The target was acylphosphatase from Megamonas.

Target sequence: MTDVKRYKAILTGRVQGVGLRFFTMENASKLGLTGWVKNMADGTVHLEVQGEDSVITEFVNIIKKGNFIINVETFDAEEIPVIEEEKAFIIRN

Starting antibody Fv: VH: QVQLQQSGPRLVRPSQTLSLTCAISGDSVTNEDVAWSWIRQSPSRGLEWLGRTAYFQGWYNDYAVSVKSRITVNPDTSRNQFTLQLNSVTPEDTALYYCARSRVRDKSGEGNALDYWGQGTLVTVSS VL: QSALTQPASVSGSPGQSITISCTGTSSDIVLGASVNWYQQHPDKAPKVLLYEVSKRPSGVSSRFSGSKSGNTASLTISGLQAEDQADYHCSSLDERDHIVFGGGTKLTVL

Predicted structure:
């Protein structure tokens, strides 16, 4: 039995223009997670991520850690319903 | 007032390394709100962003895919400057090279505009 | 092949308005909020004219305005003057937040 969950999240901080969307997609793909990430007009980044809950926890820790130019100040997440047959993690525009 | 002053040789032979320096006045290479970029311009390719260095709790470098295997952008805090090194040049690397500053987008709404530019250095790659 | 498509040239007479377009070249190049415009006179470095689609830096005339609709940004120059004759470049960010430029537009003032 797979403990598959889905979360939506809002990220604030130094999150746009610093390669965060690509960093997120790259790490989600390596971990076998599905979902999407998008820049918002208000300067925040929104994402949804789906997969095994323990793997999502690892993913969230990677994103919160960021790197030298990415700085996630807040990471506000909420569980949402799972989507069937989602196959990739993508960047939305 | 921010000013960017370029220096370096204008003639480089094929297979050698192109090396340019951008000296900064009126700002610091460690300014955490900006990134320091190199751009080139040629008639056949127009403007082409090559890469950047930025400081935020450590140094970050980011390079265009087309040159990633050959490029290094190095900050020098003691001289308040940053350099371009482009290895293994060919005549296709002949261009007018610029350094420039860009703002890093944050909650303040500032974009990634290149707001200050160096004077430009025409580098010819020829034997 | 520029990531952003601009007309190669445009022309106008003094006092007229002209518009220069900037369009993503594929479904994978979608203009976001970080569309910038640069003016470049001969033998000079580019100078930022507009940032974030429509914002003007201090010292840039209100004759320059910008907009975006769908995947096309536009620079409009009203009250065209002889000194507006220059090359105009748009830029945006790709998926890696790398800066990409349009091919440039040569504006001729007749």

All structures and effects on binding described here were computed, not measured.

The first mutant changed H:Gln57 to Leu in CDR-H2, where the glutamine had only grazed target Phe68. (H: and L: mark the heavy and light chains, each numbered sequentially; target residues carry no prefix.) Predicted binding was essentially unchanged, so the starting design remained the baseline. Leucine likewise only brushed Phe68, and a salt bridge between H:Lys107 and Glu73 disappeared, suggesting that it contributed little.

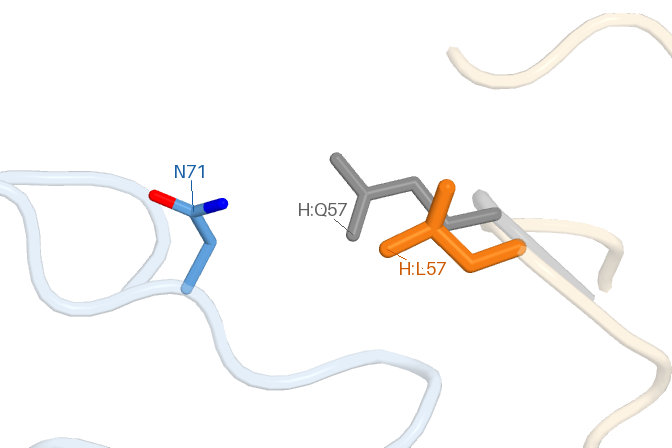
H:Gln57 to Leu near Asn71, with the old side chain in gray, the new one in orange and the target in blue. Only one of the repeated predictions is pictured each time, with dashes for its possible hydrogen bonds; the text follows the consensus of the predictions, so the two can differ.

H:Gly58 to Met was paired with L:Asp97 to Leu. The glycine had scarcely reached Phe68, whereas the CDR-L3 aspartate had hydrogen-bonded to the backbone of the Gly17, Val18 and Gly19 loop and formed a salt bridge with Arg21 in the adjoining helix. The pair was predicted to weaken binding, and no reliable complex emerged. Leucine can make neither polar interaction, a plausible cause, although replacing the flexible glycine may also have mattered.

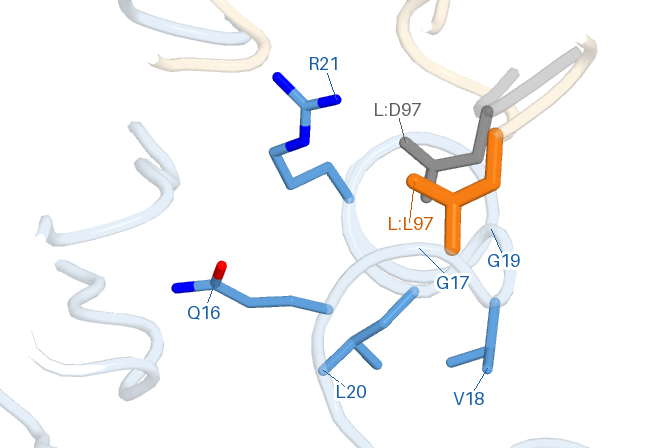
L:Asp97 to Leu, overlaid on the baseline pose beside target residues Gln16 through Arg21.

H:Trp59 to Leu replaced a CDR-H2 residue in marginal contact with Phe68. This mutant was inferior by the score and could not be placed on the target with confidence. So faint a contact did not explain the loss; perhaps the tryptophan supported the shape of its own loop.

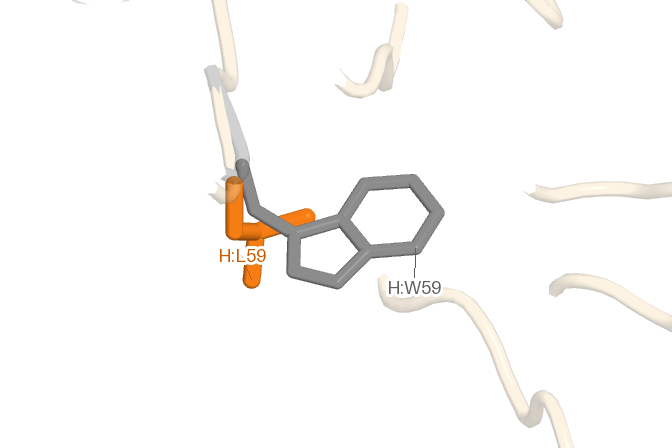
H:Trp59 to Leu, overlaid on the baseline pose, with no target residue close enough to show.

Next door, H:Tyr60 to Met exchanged a ring that had rested against Phe68 and Ile69. Predicted binding was weaker, and the pose was uncertain. A flexible methionine probably covered these hydrophobic loop residues less well than a flat, rigid ring.

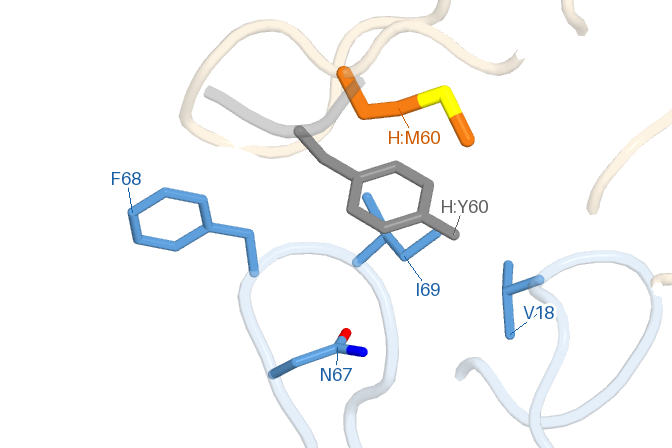
H:Tyr60 to Met beside Val18, Asn67, Phe68 and Ile69.

Another mutant combined H:Phe56 to Gln with L:Val30 to Thr. The CDR-H2 phenylalanine had nestled among Arg14, Phe68, Ile69 and Asn71, and the CDR-L1 valine had touched Asn93. Together the mutations were predicted to weaken binding, leaving no well-defined arrangement. Both made a nonpolar side chain polar; losing the ring's broad contact seemed the likelier cause, but neither was tested alone.

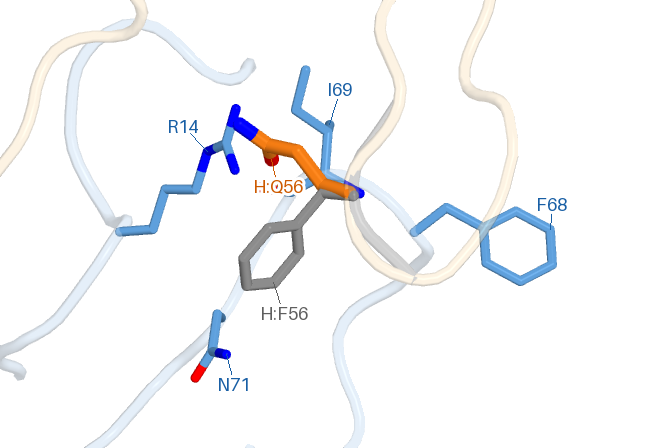
H:Phe56 to Gln, overlaid on the baseline pose among Arg14, Phe68, Ile69 and Asn71.

In CDR-H3, H:Arg105 to Thr shortened a side chain that had lain against Gln16 and hydrogen-bonded to it. Predicted binding was stronger, and this mutant became the baseline. Threonine only skimmed Arg14 and Gln16, and the salt bridge from H:Lys107 to Glu73 was lost, so the contacts did not account for the gain.

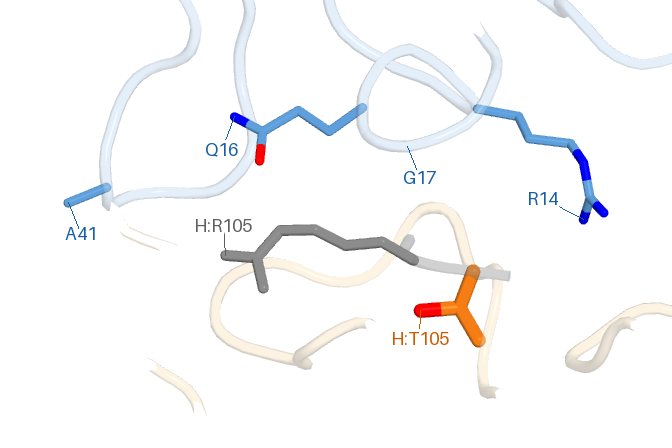
H:Arg105 to Thr near Arg14, Gln16, Gly17 and Ala41.

L:Arg96 to Ser altered a CDR-L3 residue that had leaned on Phe22 in the target helix. The mutant was far inferior by the score, with no dependable pose. Arginine's long chain and flat guanidinium group can cover an aromatic ring, and serine was probably too short to do so.

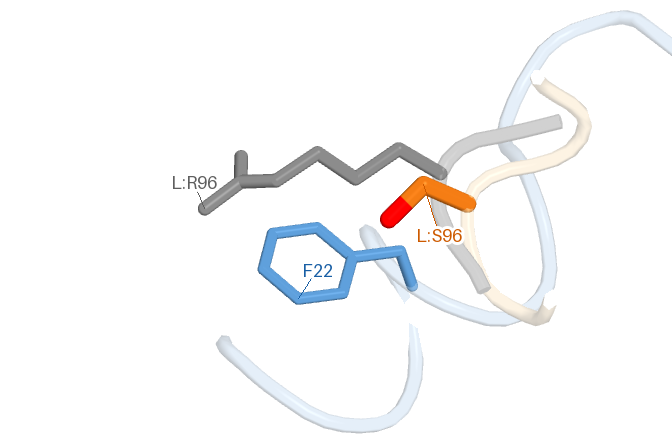
L:Arg96 to Ser beside Phe22.

L:Asp97 to Pro changed the residue that bridged to Arg21 and, in this baseline, hydrogen-bonded to the backbone of Val18 and Gly19. Predicted binding was much weaker, and the complex could not be modelled confidently. The missing carboxylate was a likely reason, and proline may also have distorted CDR-L3.

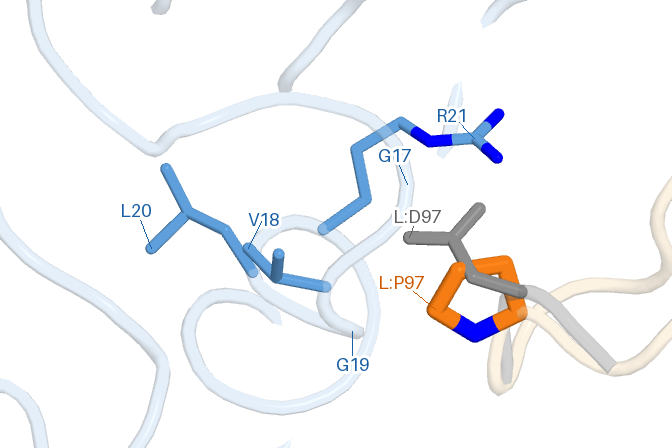
L:Asp97 to Pro, overlaid on the baseline pose beside target residues Gly17 through Arg21.

H:Asp106 to His came together with L:Asp97 to Thr. The heavy-chain aspartate had lightly touched Gly13 and Arg14, while the light-chain one had engaged Arg21 and the loop preceding it. The combination was inferior by the score. The antibody adopted a different pose, with H:His106 making a backbone hydrogen bond to Arg14 and L:Thr97 lying against Val18 and Ile69. Neutral threonine apparently could not anchor the loop as aspartate had, though the histidine's share remained unknown.

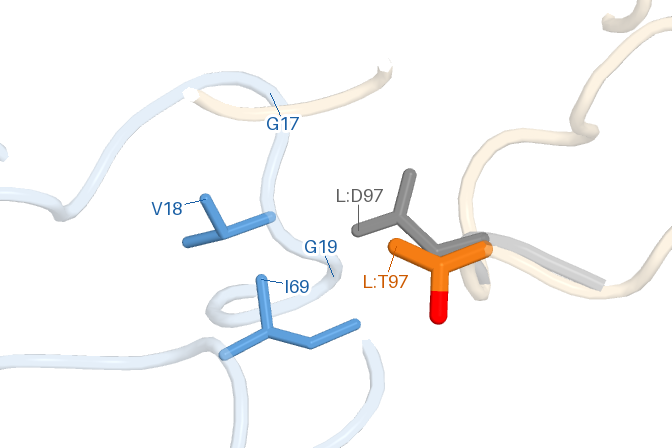
L:Asp97 to Thr near Gly17, Val18, Gly19 and Ile69, with the baseline antibody overlaid on the mutant's pose.

H:Ala35 to Phe enlarged a CDR-H1 residue that had made no consistent contact with the target. The mutation was predicted to strengthen binding and was carried forward. The new ring reached Ile69, while H:Phe56 lost its contact with Asn71. Burying more of the hydrophobic isoleucine probably outweighed that loss.

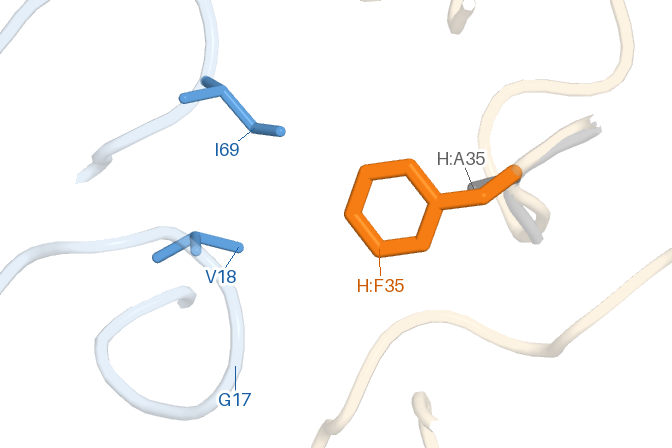
H:Ala35 to Phe beside Gly17, Val18 and Ile69.

The next mutant joined H:Phe56 to Ile with L:Val30 to Trp. In the baseline, the phenylalanine lay against Arg14 and Ile69, and the valine against Asn93. Predicted binding was weaker. Isoleucine kept the Ile69 contact but not the one with Arg14, and tryptophan found no partner beyond Asn93. As with the earlier glutamine, this suggested a preference for a ring at H:56, but again L:30 had changed too.

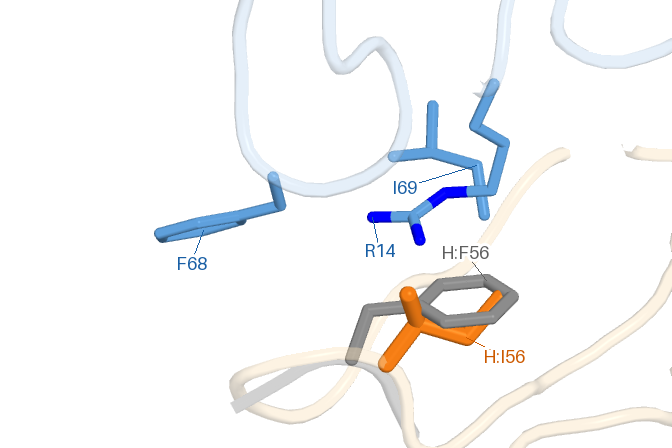
H:Phe56 to Ile beside Arg14, Phe68 and Ile69.

H:Thr105 to Arg, a return to the starting residue, was combined with L:Ala33 to Asn in CDR-L1. The threonine had just brushed Gln16, and the alanine had lacked a steady partner. This mutant was superior by the score and became the baseline. Arginine lay along Gln16 and hydrogen-bonded to the Ala41 backbone, while asparagine touched Ala41 and hydrogen-bonded to the Asn39 backbone. H:Arg52 also gained a hydrogen bond to the Gly17 backbone. Since removing H:Arg105 had helped earlier, the asparagine may have supplied the gain or changed the arginine's setting, but no mutant isolated it.

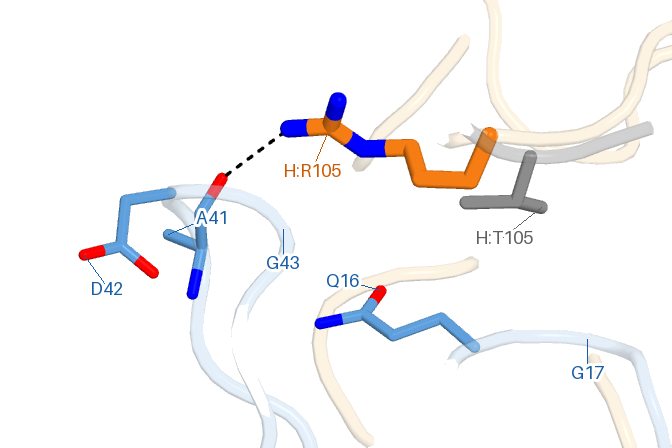
H:Thr105 to Arg near Gln16, Gly17, Ala41, Asp42 and Gly43.

H:Tyr60 to Gly and L:Asp97 to Ser were then applied together. The tyrosine had covered Ile69, and the aspartate had held Arg21 and the backbone from Gly17 through Gly19. The pair was predicted to weaken binding greatly, and no trustworthy pose was found. Glycine offers no side chain and serine no charge, so a hydrophobic contact and a polar anchor were probably lost at once.

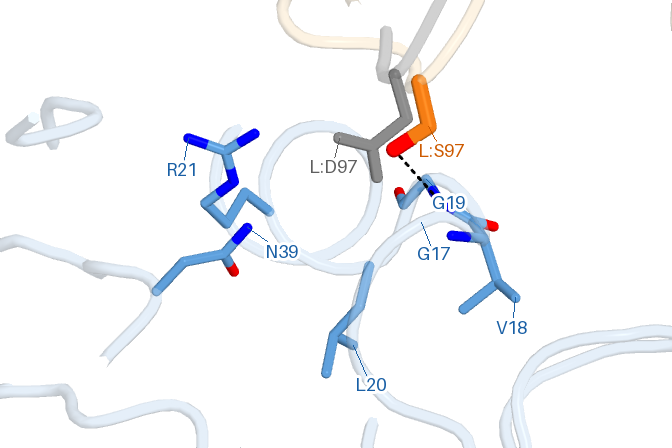
L:Asp97 to Ser beside target residues Gly17 through Arg21 and Asn39.

H:Gln57 to Lys was coupled with L:Val30 to Gly. By then the glutamine had no stable target contact, while the valine still touched Asn93. Predicted binding was stronger, and both mutations were kept. Lysine settled against Phe68, their backbones sharing a hydrogen bond, and glycine made a backbone hydrogen bond to Asn93. Elsewhere, Arg14 gained a backbone hydrogen bond from H:Glu32 and a salt bridge with H:Asp33, and H:Phe56 met Phe68 again. In exchange, H:Arg52 and L:Asp97 lost their hydrogen bonds to Gly17, and L:Asn33 left Ala41. The benefit may have come from this wider readjustment and could not be assigned to either mutation.

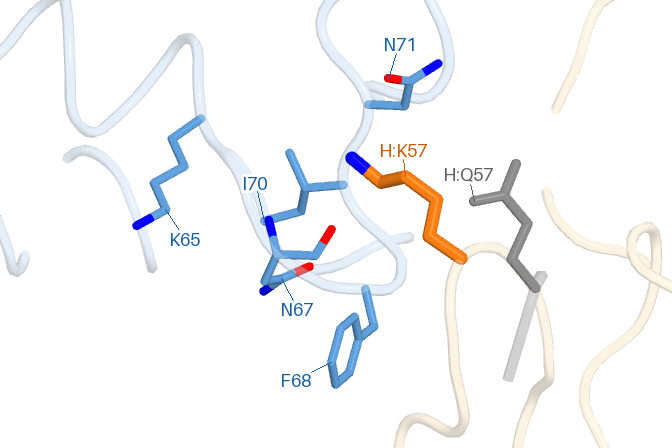
H:Gln57 to Lys near Lys65, Asn67, Phe68, Ile70 and Asn71.

In CDR-L3, L:Arg96 to Ile and L:Asp97 to Tyr replaced the arginine lying on Phe22 and the aspartate bonded to Val18, Gly19 and Arg21. The mutant was far inferior by the score, and its placement was unresolved. Isoleucine lacks arginine's reach and tyrosine is bulky and uncharged, so either could have been responsible.

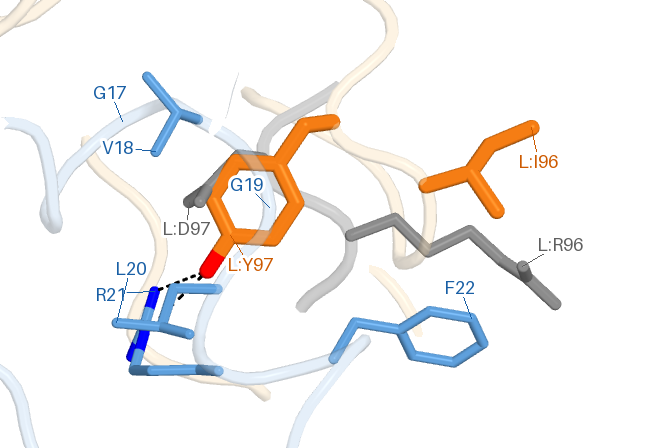
L:Arg96 to Ile and L:Asp97 to Tyr beside target residues Gly17 through Phe22.

The best design overall carried H:Ala35 to Phe, H:Gln57 to Lys, L:Val30 to Gly and L:Ala33 to Asn, with H:Arg105 restored. Its predicted binding was far stronger than that of the starting design, and its interface was modelled with confidence. In that model, L:Asn33 hydrogen-bonded to Arg21, and L:Leu31 rested against Ile91 and Arg92.

Best design: VH: QVQLQQSGPRLVRPSQTLSLTCAISGDSVTNEDVFWSWIRQSPSRGLEWLGRTAYFKGWYNDYAVSVKSRITVNPDTSRNQFTLQLNSVTPEDTALYYCARSRVRDKSGEGNALDYWGQGTLVTVSS VL: QSALTQPASVSGSPGQSITISCTGTSSDIGLGNSVNWYQQHPDKAPKVLLYEVSKRPSGVSSRFSGSKSGNTASLTISGLQAEDQADYHCSSLDERDHIVFGGGTKLTVL

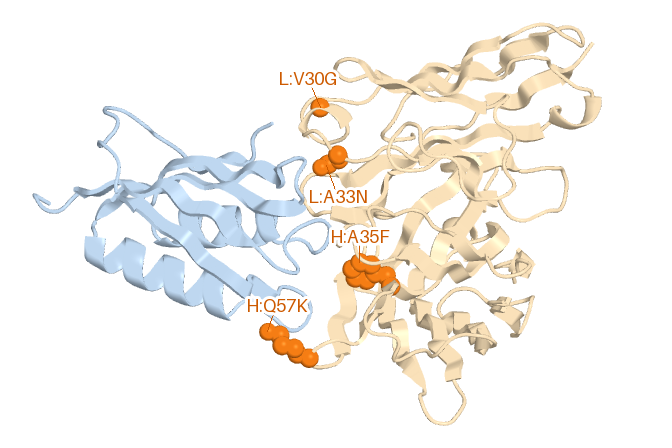
The whole final complex, with the target in pale blue, the antibody in pale orange and side chains that differ from the start as orange spheres.

Against this target, the predictions most consistently favored an aspartate at L:97, whose small, charged side chain met both the backbone of Val18 and Gly19 and the charge of Arg21. Beside it, they favored the long L:Arg96 over Phe22. Around the hydrophobic Phe68 and Ile69 they preferred aromatic rings at H:35, H:60 and probably H:56. Arg14 was held by H:Glu32, H:Asp33, H:Phe56 and H:Val104. Lysine at H:57 with glycine at L:30, and asparagine at L:33 with arginine at H:105, were supported only as pairs. The predictions disfavored every mutant that replaced L:Asp97 or L:Arg96, and every one that removed a CDR-H2 ring at H:56, H:59 or H:60, even where that ring hardly met the target.